User: The target is tRNA-specific adenosine deaminase from Planctomycetaceae: MIAHDNRHDAFMREAIGAAGHNPLQPFGSVIVDRRLESVVATGANRAYENPIWHGEIVALNTWASLESRPDAEHLSLFTTAEPCPMCQAAILWAGISEVVFGTSVETLAGLGWKQFNVKSEDICQLAPFAECQITGGVLEAECDELFQAAARHRDPNQPQ

The starting nanobody, numbered sequentially like the target, is: QVQLQESGGGLVQAGGSLRLSCAASGTLLSSDLMGWYRQAPGKERELVAGINSDGRAVYADSVKGRFTISRDNAKNTVYLQMNSLKPEDTAVYYCAVLDLSGGSRSGLYVYWGQGTQVTVSS

Predicted complex (target, then binder):
Amino acid sequence: MIAHDNRHDAFMREAIGAAGHNPLQPFGSVIVDRRLESVVATGANRAYENPIWHGEIVALNTWASLESRPDAEHLSLFTTAEPCPMCQAAILWAGISEVVFGTSVETLAGLGWKQFNVKSEDICQLAPFAECQITGGVLEAECDELFQAAARHRDPNQPQ
Amino acid sequence: QVQLQESGGGLVQAGGSLRLSCAASGTLLSSDLMGWYRQAPGKERELVAGINSDGRAVYADSVKGRFTISRDNAKNTVYLQMNSLKPEDTAVYYCAVLDLSGGSRSGLYVYWGQGTQVTVSS
Repeated sequence: MIAHDNRHDAFMREAIGAAGHNPLQPFGSVIVDRRLESVVATGANRAYENPIWHGEIVALNTWASLESRPDAEHLSLFTTAEPCPMCQAAILWAGISEVVFGTSVETLAGLGWKQFNVKSEDICQLAPFAECQITGGVLEAECDELFQAAARHRDPNQPQ
Repeated sequence: QVQLQESGGGLVQAGGSLRLSCAASGTLLSSDLMGWYRQAPGKERELVAGINSDGRAVYADSVKGRFTISRDNAKNTVYLQMNSLKPEDTAVYYCAVLDLSGGSRSGLYVYWGQGTQVTVSS
């Protein structure tokens, strides 16, 4: 298990930056090579183009297209919200060994976002072929604000 | 069903201005957002600006301060005032209506216009 630290915060800020490309659906993700301490792929939700292009899927596709693709076992995926079952399964199939998220699925549901009522950790526990560490709550307040702001556009009569 | 009619595209010199408009007809919910996306040749379609029915707007960083989105709810029409145009603003501009009532990371219903060409020459 990798504990919260300033490195996690720094890379979550990169994921938050990626989410800014689609503030209406602020699901942003980055893939980090732990050996290089650098972002190797970025993704933002592009569901307006393809309904399954969540931030994590876009980041994974970007990483998979690299000519000198880093080995997945040294990679971490940082994302502004807890991955849905589709995205968590994709991360596991890619062989990525660490996922770090901000906003939980419980918080998303409380803000009126539709998603599966399944934690990403539960999906990982069902995968005998993979080991994947899950850490949530990183820059949680900042990530929560992204989803609160986006929800306000969904219902213009909602009180603040 | 929502139908979208765009107008106002064209050729303009760098530094110039254009105003795009888009009228929506059909059933439009109060939660629907109207906006503009653009797609340059060989690039992915990207958000330019959006505005909800109470006038709350969002902008891409590349256009902030130069572009202004506004909405006439009585006419279900959205406008994009584009000032200080640059050659990199050259793209097909698409009007869009987005049904965000579901708050979904996947289930976004988007109605697209036909697109209008904006060309900014140096």

Advisor: Every structure and binding outcome here is computed by a prediction model, not measured.

User: The first step makes N52Q, S53F and R105L in the binder. N52 and S53 graze the target near P156, while R105 in CDR3 rests against target F27 and H54 and hydrogen-bonds to N45 and E82. Would these mutations disrupt binding?

Advisor: Yes, predicted binding is severely disrupted, so the starting design remains the current lead. The variant has no reliable placement on the target. Losing arginine's reach and polar tip is a plausible cause, though the three mutations cannot be separated.

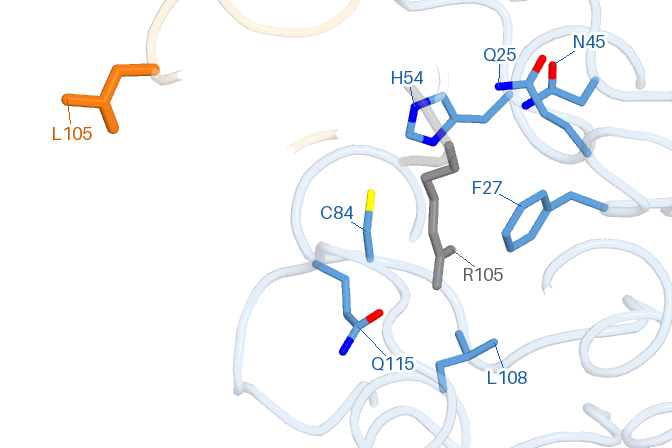
R105L overlaid on the starting pose, old side chain gray and new orange, with target residues including F27, N45 and H54 in blue. Here and below, any dashes link polar atoms that lie close in one sampled model; the text follows the consensus of the predictions, so the two can differ.

User: Next come L100W, G103L and Y109K in CDR3. L100 touches target L24 and R154, G103 pairs backbones with target K114, and Y109 has no lasting contact. Is this variant affinity-enhancing, affinity-reducing or neutral?

Advisor: Strongly affinity-enhancing in the prediction, and it becomes the current lead. W100 adds target Q25 and H153 to the old contacts. L103 keeps the backbone bond and nestles against target G112, W113, A151 and R154, while K109 stays unengaged. Burying more nonpolar surface probably helps, but no single mutation can take the credit.

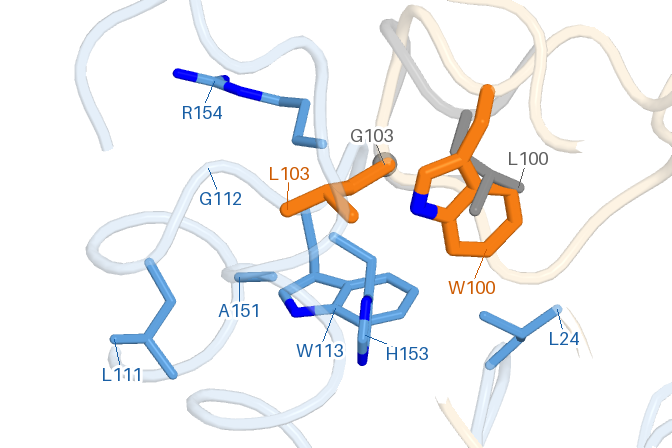
G103L and L100W, with target L24, W113, A151, H153 and R154.

User: Binder S101 only brushes target R154. With S101V, is binding tightened or loosened?

Advisor: Loosened, by the look of the model, so S101 stays. Valine merely skims target K114, and although a few contacts form elsewhere, binder W100 loses target L24, and binder R56 and D61 also give up contacts. The branched side chain may shift the loop.

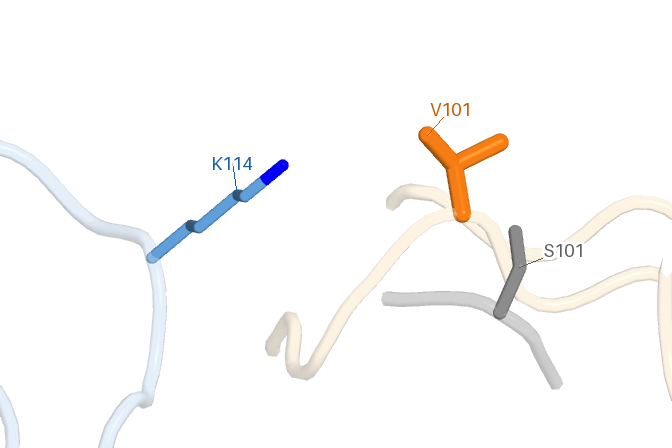
S101V, with target K114.

User: Binder S104 has a backbone hydrogen bond with target Q25. Would S104T disrupt binding?

Advisor: No, predicted binding looks undisturbed, and the current lead is kept. Threonine preserves that bond, so its extra methyl seems to fit. Binder R56 stops packing against target R152, and binder S106 loses its bond to target H54, at no evident cost.

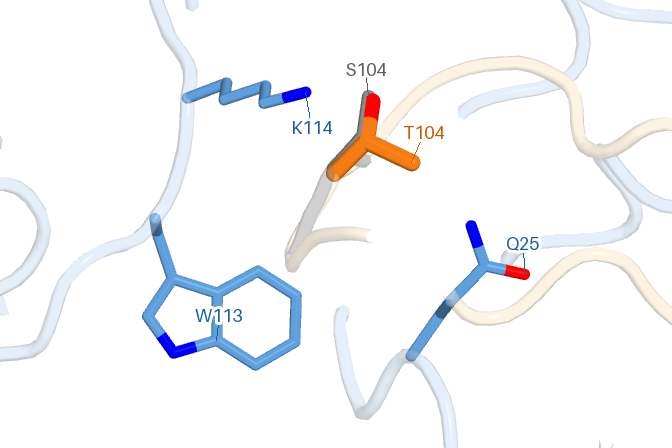
S104T, with target Q25, W113 and K114.

User: Now take L33R, A57L and L103A. Binder L33 lies against target L24, A57 grazes target H153, and L103 contacts target G112, W113, K114, A151 and R154. How would you classify this variant?

Advisor: Sharply affinity-reducing, as computed, and it is dropped. No dependable pose emerges, so its contacts are unknown. Shrinking L103 and placing a charge beside target L24 could each spoil hydrophobic packing, and A57L may contribute too.

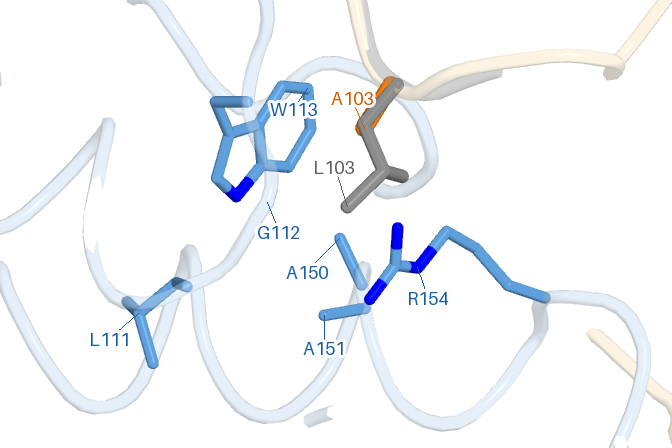
L103A, with target G112, W113, A151 and R154.

User: Binder S31 touches target D155, S106 hydrogen-bonds to target Q25, P51 and H54, and G107 pairs backbones with P51. With S31T, S106D and G107F, is binding tightened or loosened?

Advisor: Greatly loosened, the prediction suggests, so the current lead stands. T31 just reaches target R154, D106 keeps only the H54 bond, and F107 finds no stable partner. Binder S104 and R105 lose contacts as well, so added charge and bulk may distort this stretch of CDR3.

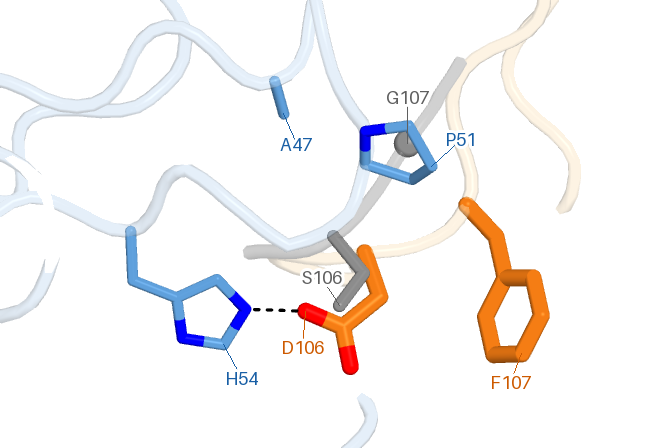
S106D and G107F, with target A47, P51 and H54.

User: Binder G102 makes only glancing contact with target K114. Would G102E disrupt binding?

Advisor: No, it enhances predicted binding and joins the current lead. E102 forms a salt bridge with K114, and binder S101 gains a backbone hydrogen bond with target R154, though binder S106 lets go of target H54. Pairing an acid with the lysine is the likely benefit.

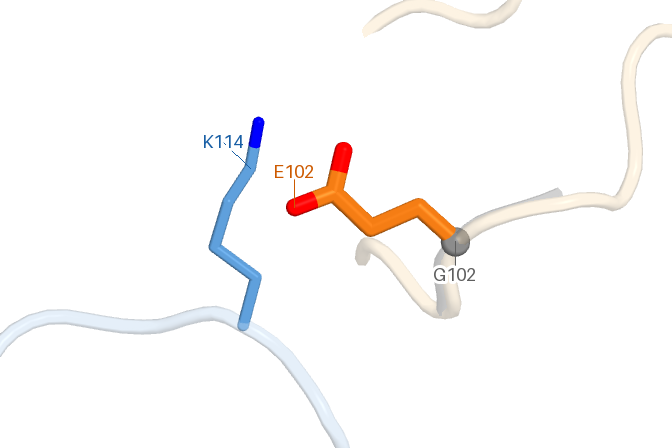
G102E, with target K114.

User: In CDR2, N52 hydrogen-bonds to the backbone of target H153. Is N52D affinity-enhancing, affinity-reducing or neutral?

Advisor: Neutral in the model, so N52 stays. Aspartate hydrogen-bonds to H153 and leans against it. Binder L33 gains contact with that histidine while binder A57 and V58 lose theirs, which looks like an even trade.

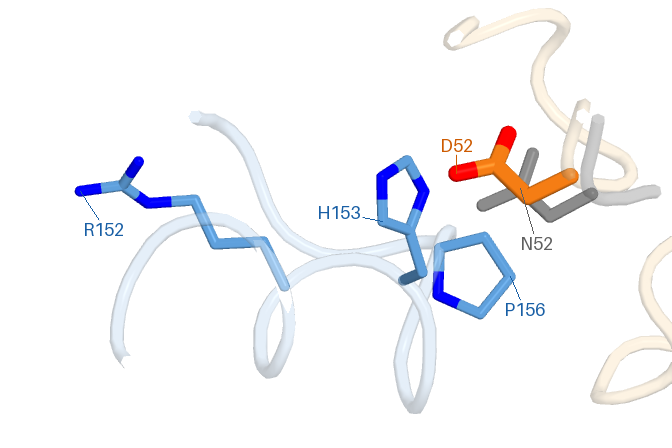
N52D, with target R152, H153 and P156.

User: Binder S30 and N52 hydrogen-bond to target D155 and H153, respectively. Binder R105 sits against target F27, H54 and C84, bonding to N45, H54, E82 and Q115. Do S30R, N52L and R105D tighten or loosen binding?

Advisor: They loosen it greatly in the prediction, and none is kept. R30 only skirts target D155 to N157, and L52 touches H153 without the hydrogen bond. D105 retains F27, N45 and H54 but loses C84, E82 and Q115. A short acid probably suits this pocket poorly, though the other mutations also remove bonds.

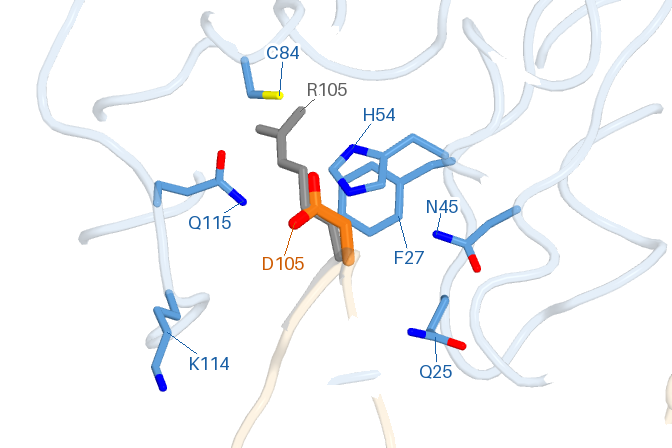
R105D, with target F27, N45, H54, C84 and Q115.

User: Binder L108 rests on target Q25. Would L108F disrupt binding?

Advisor: No, binding is predicted to improve, and F108 enters the current lead. The ring keeps Q25 and also reaches target Y48. That aromatic packing seems to outweigh the loss of the backbone bond between binder G107 and target P51.

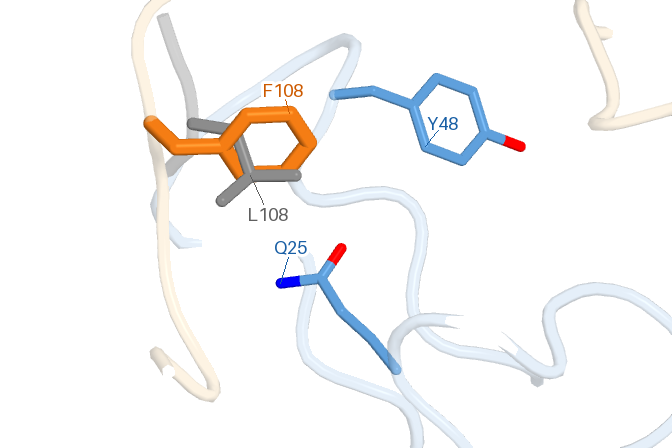
Binder L108F, with target Q25 and Y48.

User: Binder G107 now only brushes target A47 and P51. How does G107N classify?

Advisor: Neutral for predicted affinity, so glycine stays. Asparagine hydrogen-bonds to target Q25 and the Y48 backbone, and lies against A47 and Y48. However, binder R105 and S106 lose backbone bonds with target H54 and Q25, respectively, so gains and losses may cancel.

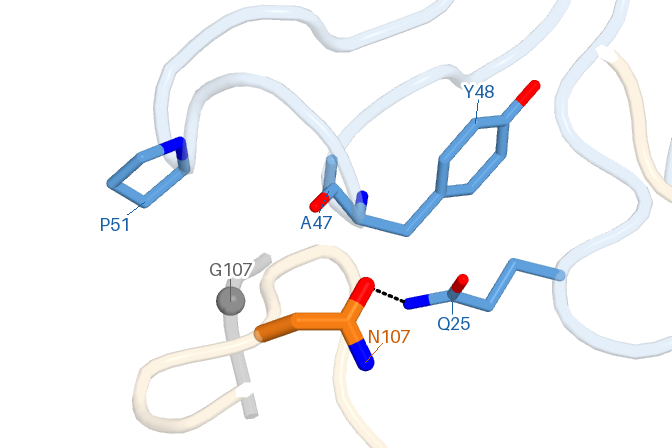
G107N, with target Q25, A47, Y48 and P51.

User: Binder N52 bonds to the backbone of target H153, and binder R56 to that of R152 while touching both residues. W100 covers target L24 and Q25. With N52T, R56L and W100L, is binding tightened or loosened?

Advisor: Much loosened, going by the model, and the current lead is unchanged. T52 and L56 still touch the target but lack those hydrogen bonds, L100 makes only faint contact, and binder F108 and W112 come away from target Y48. Lost polar anchors and a smaller side chain at 100 could both matter.

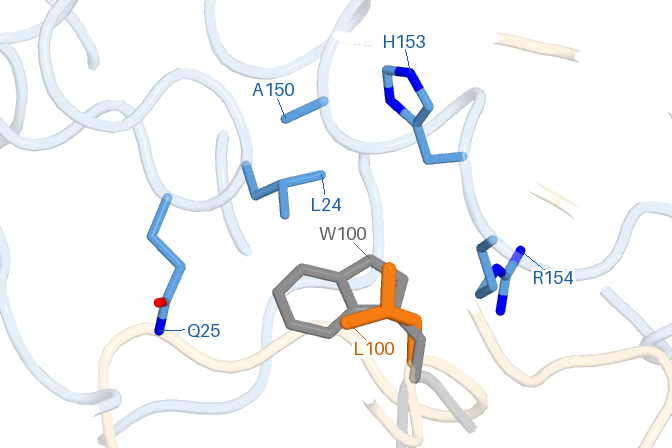
W100L, with target L24, Q25, H153 and R154.

User: In the current lead, S30 hardly contacts target D155. Would S30A disrupt binding?

Advisor: No, modelled binding looks unaffected, and S30 is retained. Alanine just grazes target P156, suggesting that the hydroxyl does little at this edge of the interface.

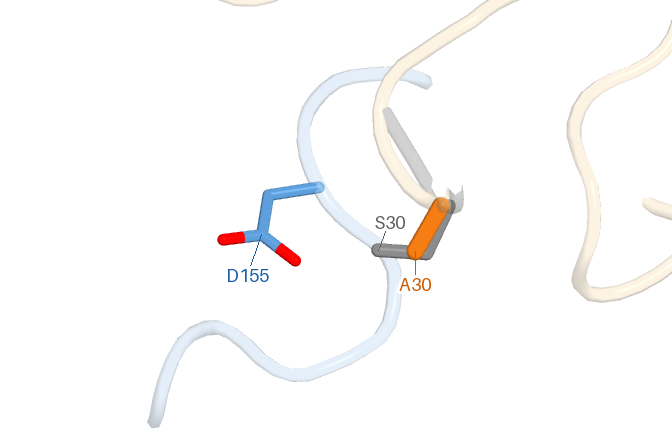
S30A, with target D155.

User: Binder S53 has no consistent target partner. Is S53H affinity-enhancing, affinity-reducing or neutral?

Advisor: Neutral, as predicted here, and it is not adopted. Histidine finds no partner either, so the position probably faces solvent.

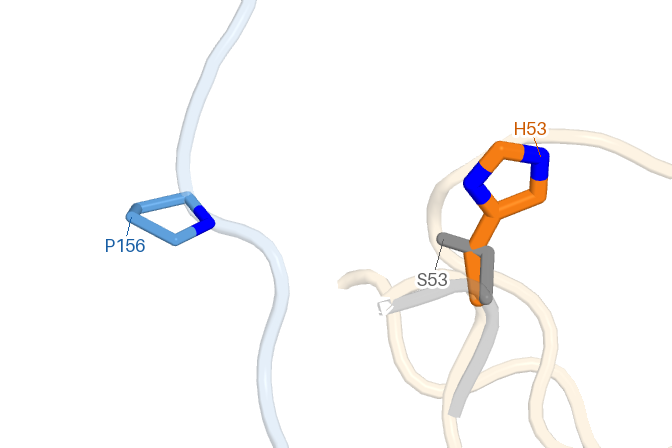
S53H, with target P156.

User: Binder R105 now forms a salt bridge with target E56, alongside its contacts with F27, N45, H54, E82 and C84. With R105Y alone, is binding tightened or loosened?

Advisor: Loosened by a wide margin in the prediction, so R105 stays. Tyrosine keeps F27, H54 and N45 and touches the target's L108, K114 and Q115, but loses E56, E82 and C84. The bridge from binder E102 to target K114 also goes, as does binder F108's contact with target Y48. Aromatic packing apparently cannot replace arginine's charge and hydrogen bonding.

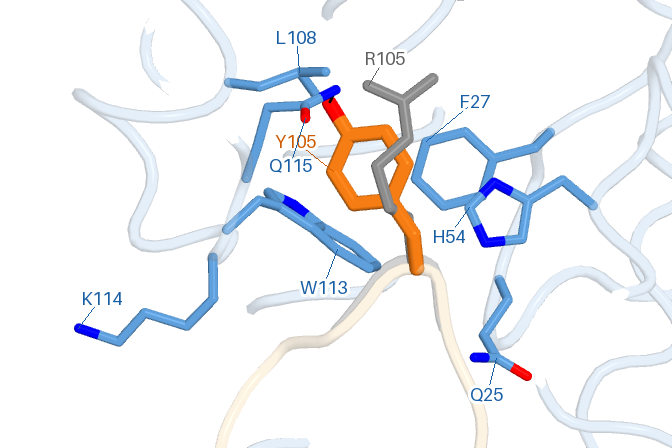
R105Y, with target F27, H54, L108, K114 and Q115.

User: Binder E102 holds its salt bridge with target K114. Would E102W disrupt binding?

Advisor: Yes, binding is predicted to weaken, and E102 is kept. Tryptophan lies against K114 without pairing its charge, and binder E44 ends up near the like-charged target E49. With glycine also faring worse than glutamate, the salt bridge looks like what counts here.

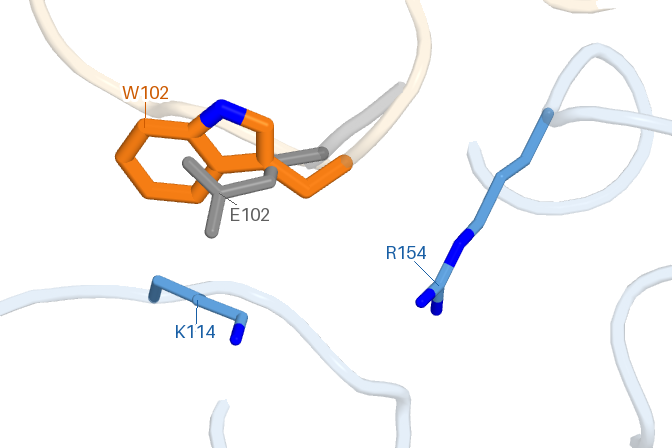
E102W, with target K114 and R154.

User: Which design is best overall, and what does this target want from a binder?

Advisor: The best carries L100W, G102E, G103L, L108F and Y109K. It has a confidently modelled interface and is predicted to bind far better than the start.

Its sequence is: QVQLQESGGGLVQAGGSLRLSCAASGTLLSSDLMGWYRQAPGKERELVAGINSDGRAVYADSVKGRFTISRDNAKNTVYLQMNSLKPEDTAVYYCAVLDWSELSRSGFKVYWGQGTQVTVSS

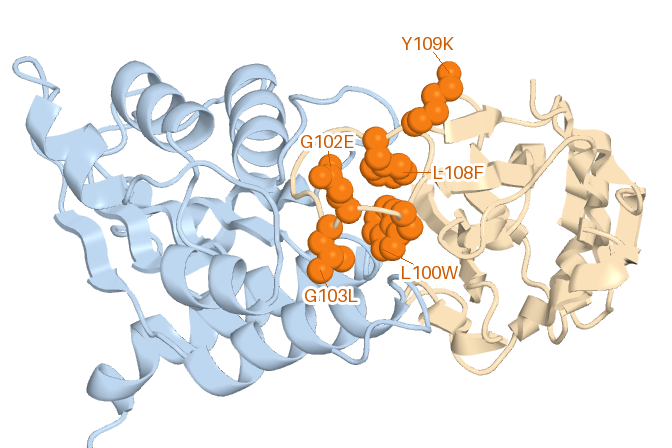
The whole final complex, with the target pale blue, the binder pale orange and side chains that differ from the start as orange spheres.

The predictions favor an interface built around CDR3. They call for arginine at binder 105, reaching past target F27 and H54 to E56 and the E82 backbone, glutamate at 102 to meet target K114, and an aromatic ring at 108 spanning target Q25 and Y48. Single mutations support each of these. They also favor tryptophan at 100 over target L24 and Q25, and leucine at 103 against target W113 and A151, though that evidence comes only from combined mutations.

Around this core, binder Y37, V110 and W112 surround target Y48, and binder L33, L47 and V58 cover the nonpolar patch at target P23 and L24. Binder N52 and R56 supply hydrogen bonds to target H153 and R152, with aspartate serving about as well at 52.

The predictions tolerate S30A, S53H, S104T and G107N without rewarding them, so extra contacts alone promise no gain. They argue against replacing R105, putting valine at 101 or trading the acid at 102 for bulk. Less certainly, since these came in groups, they also disfavor shrinking binder 100 or 103, charging 33, removing the hydrogen bonds at 52 and 56, and loading 106 and 107 with an acid and a large ring.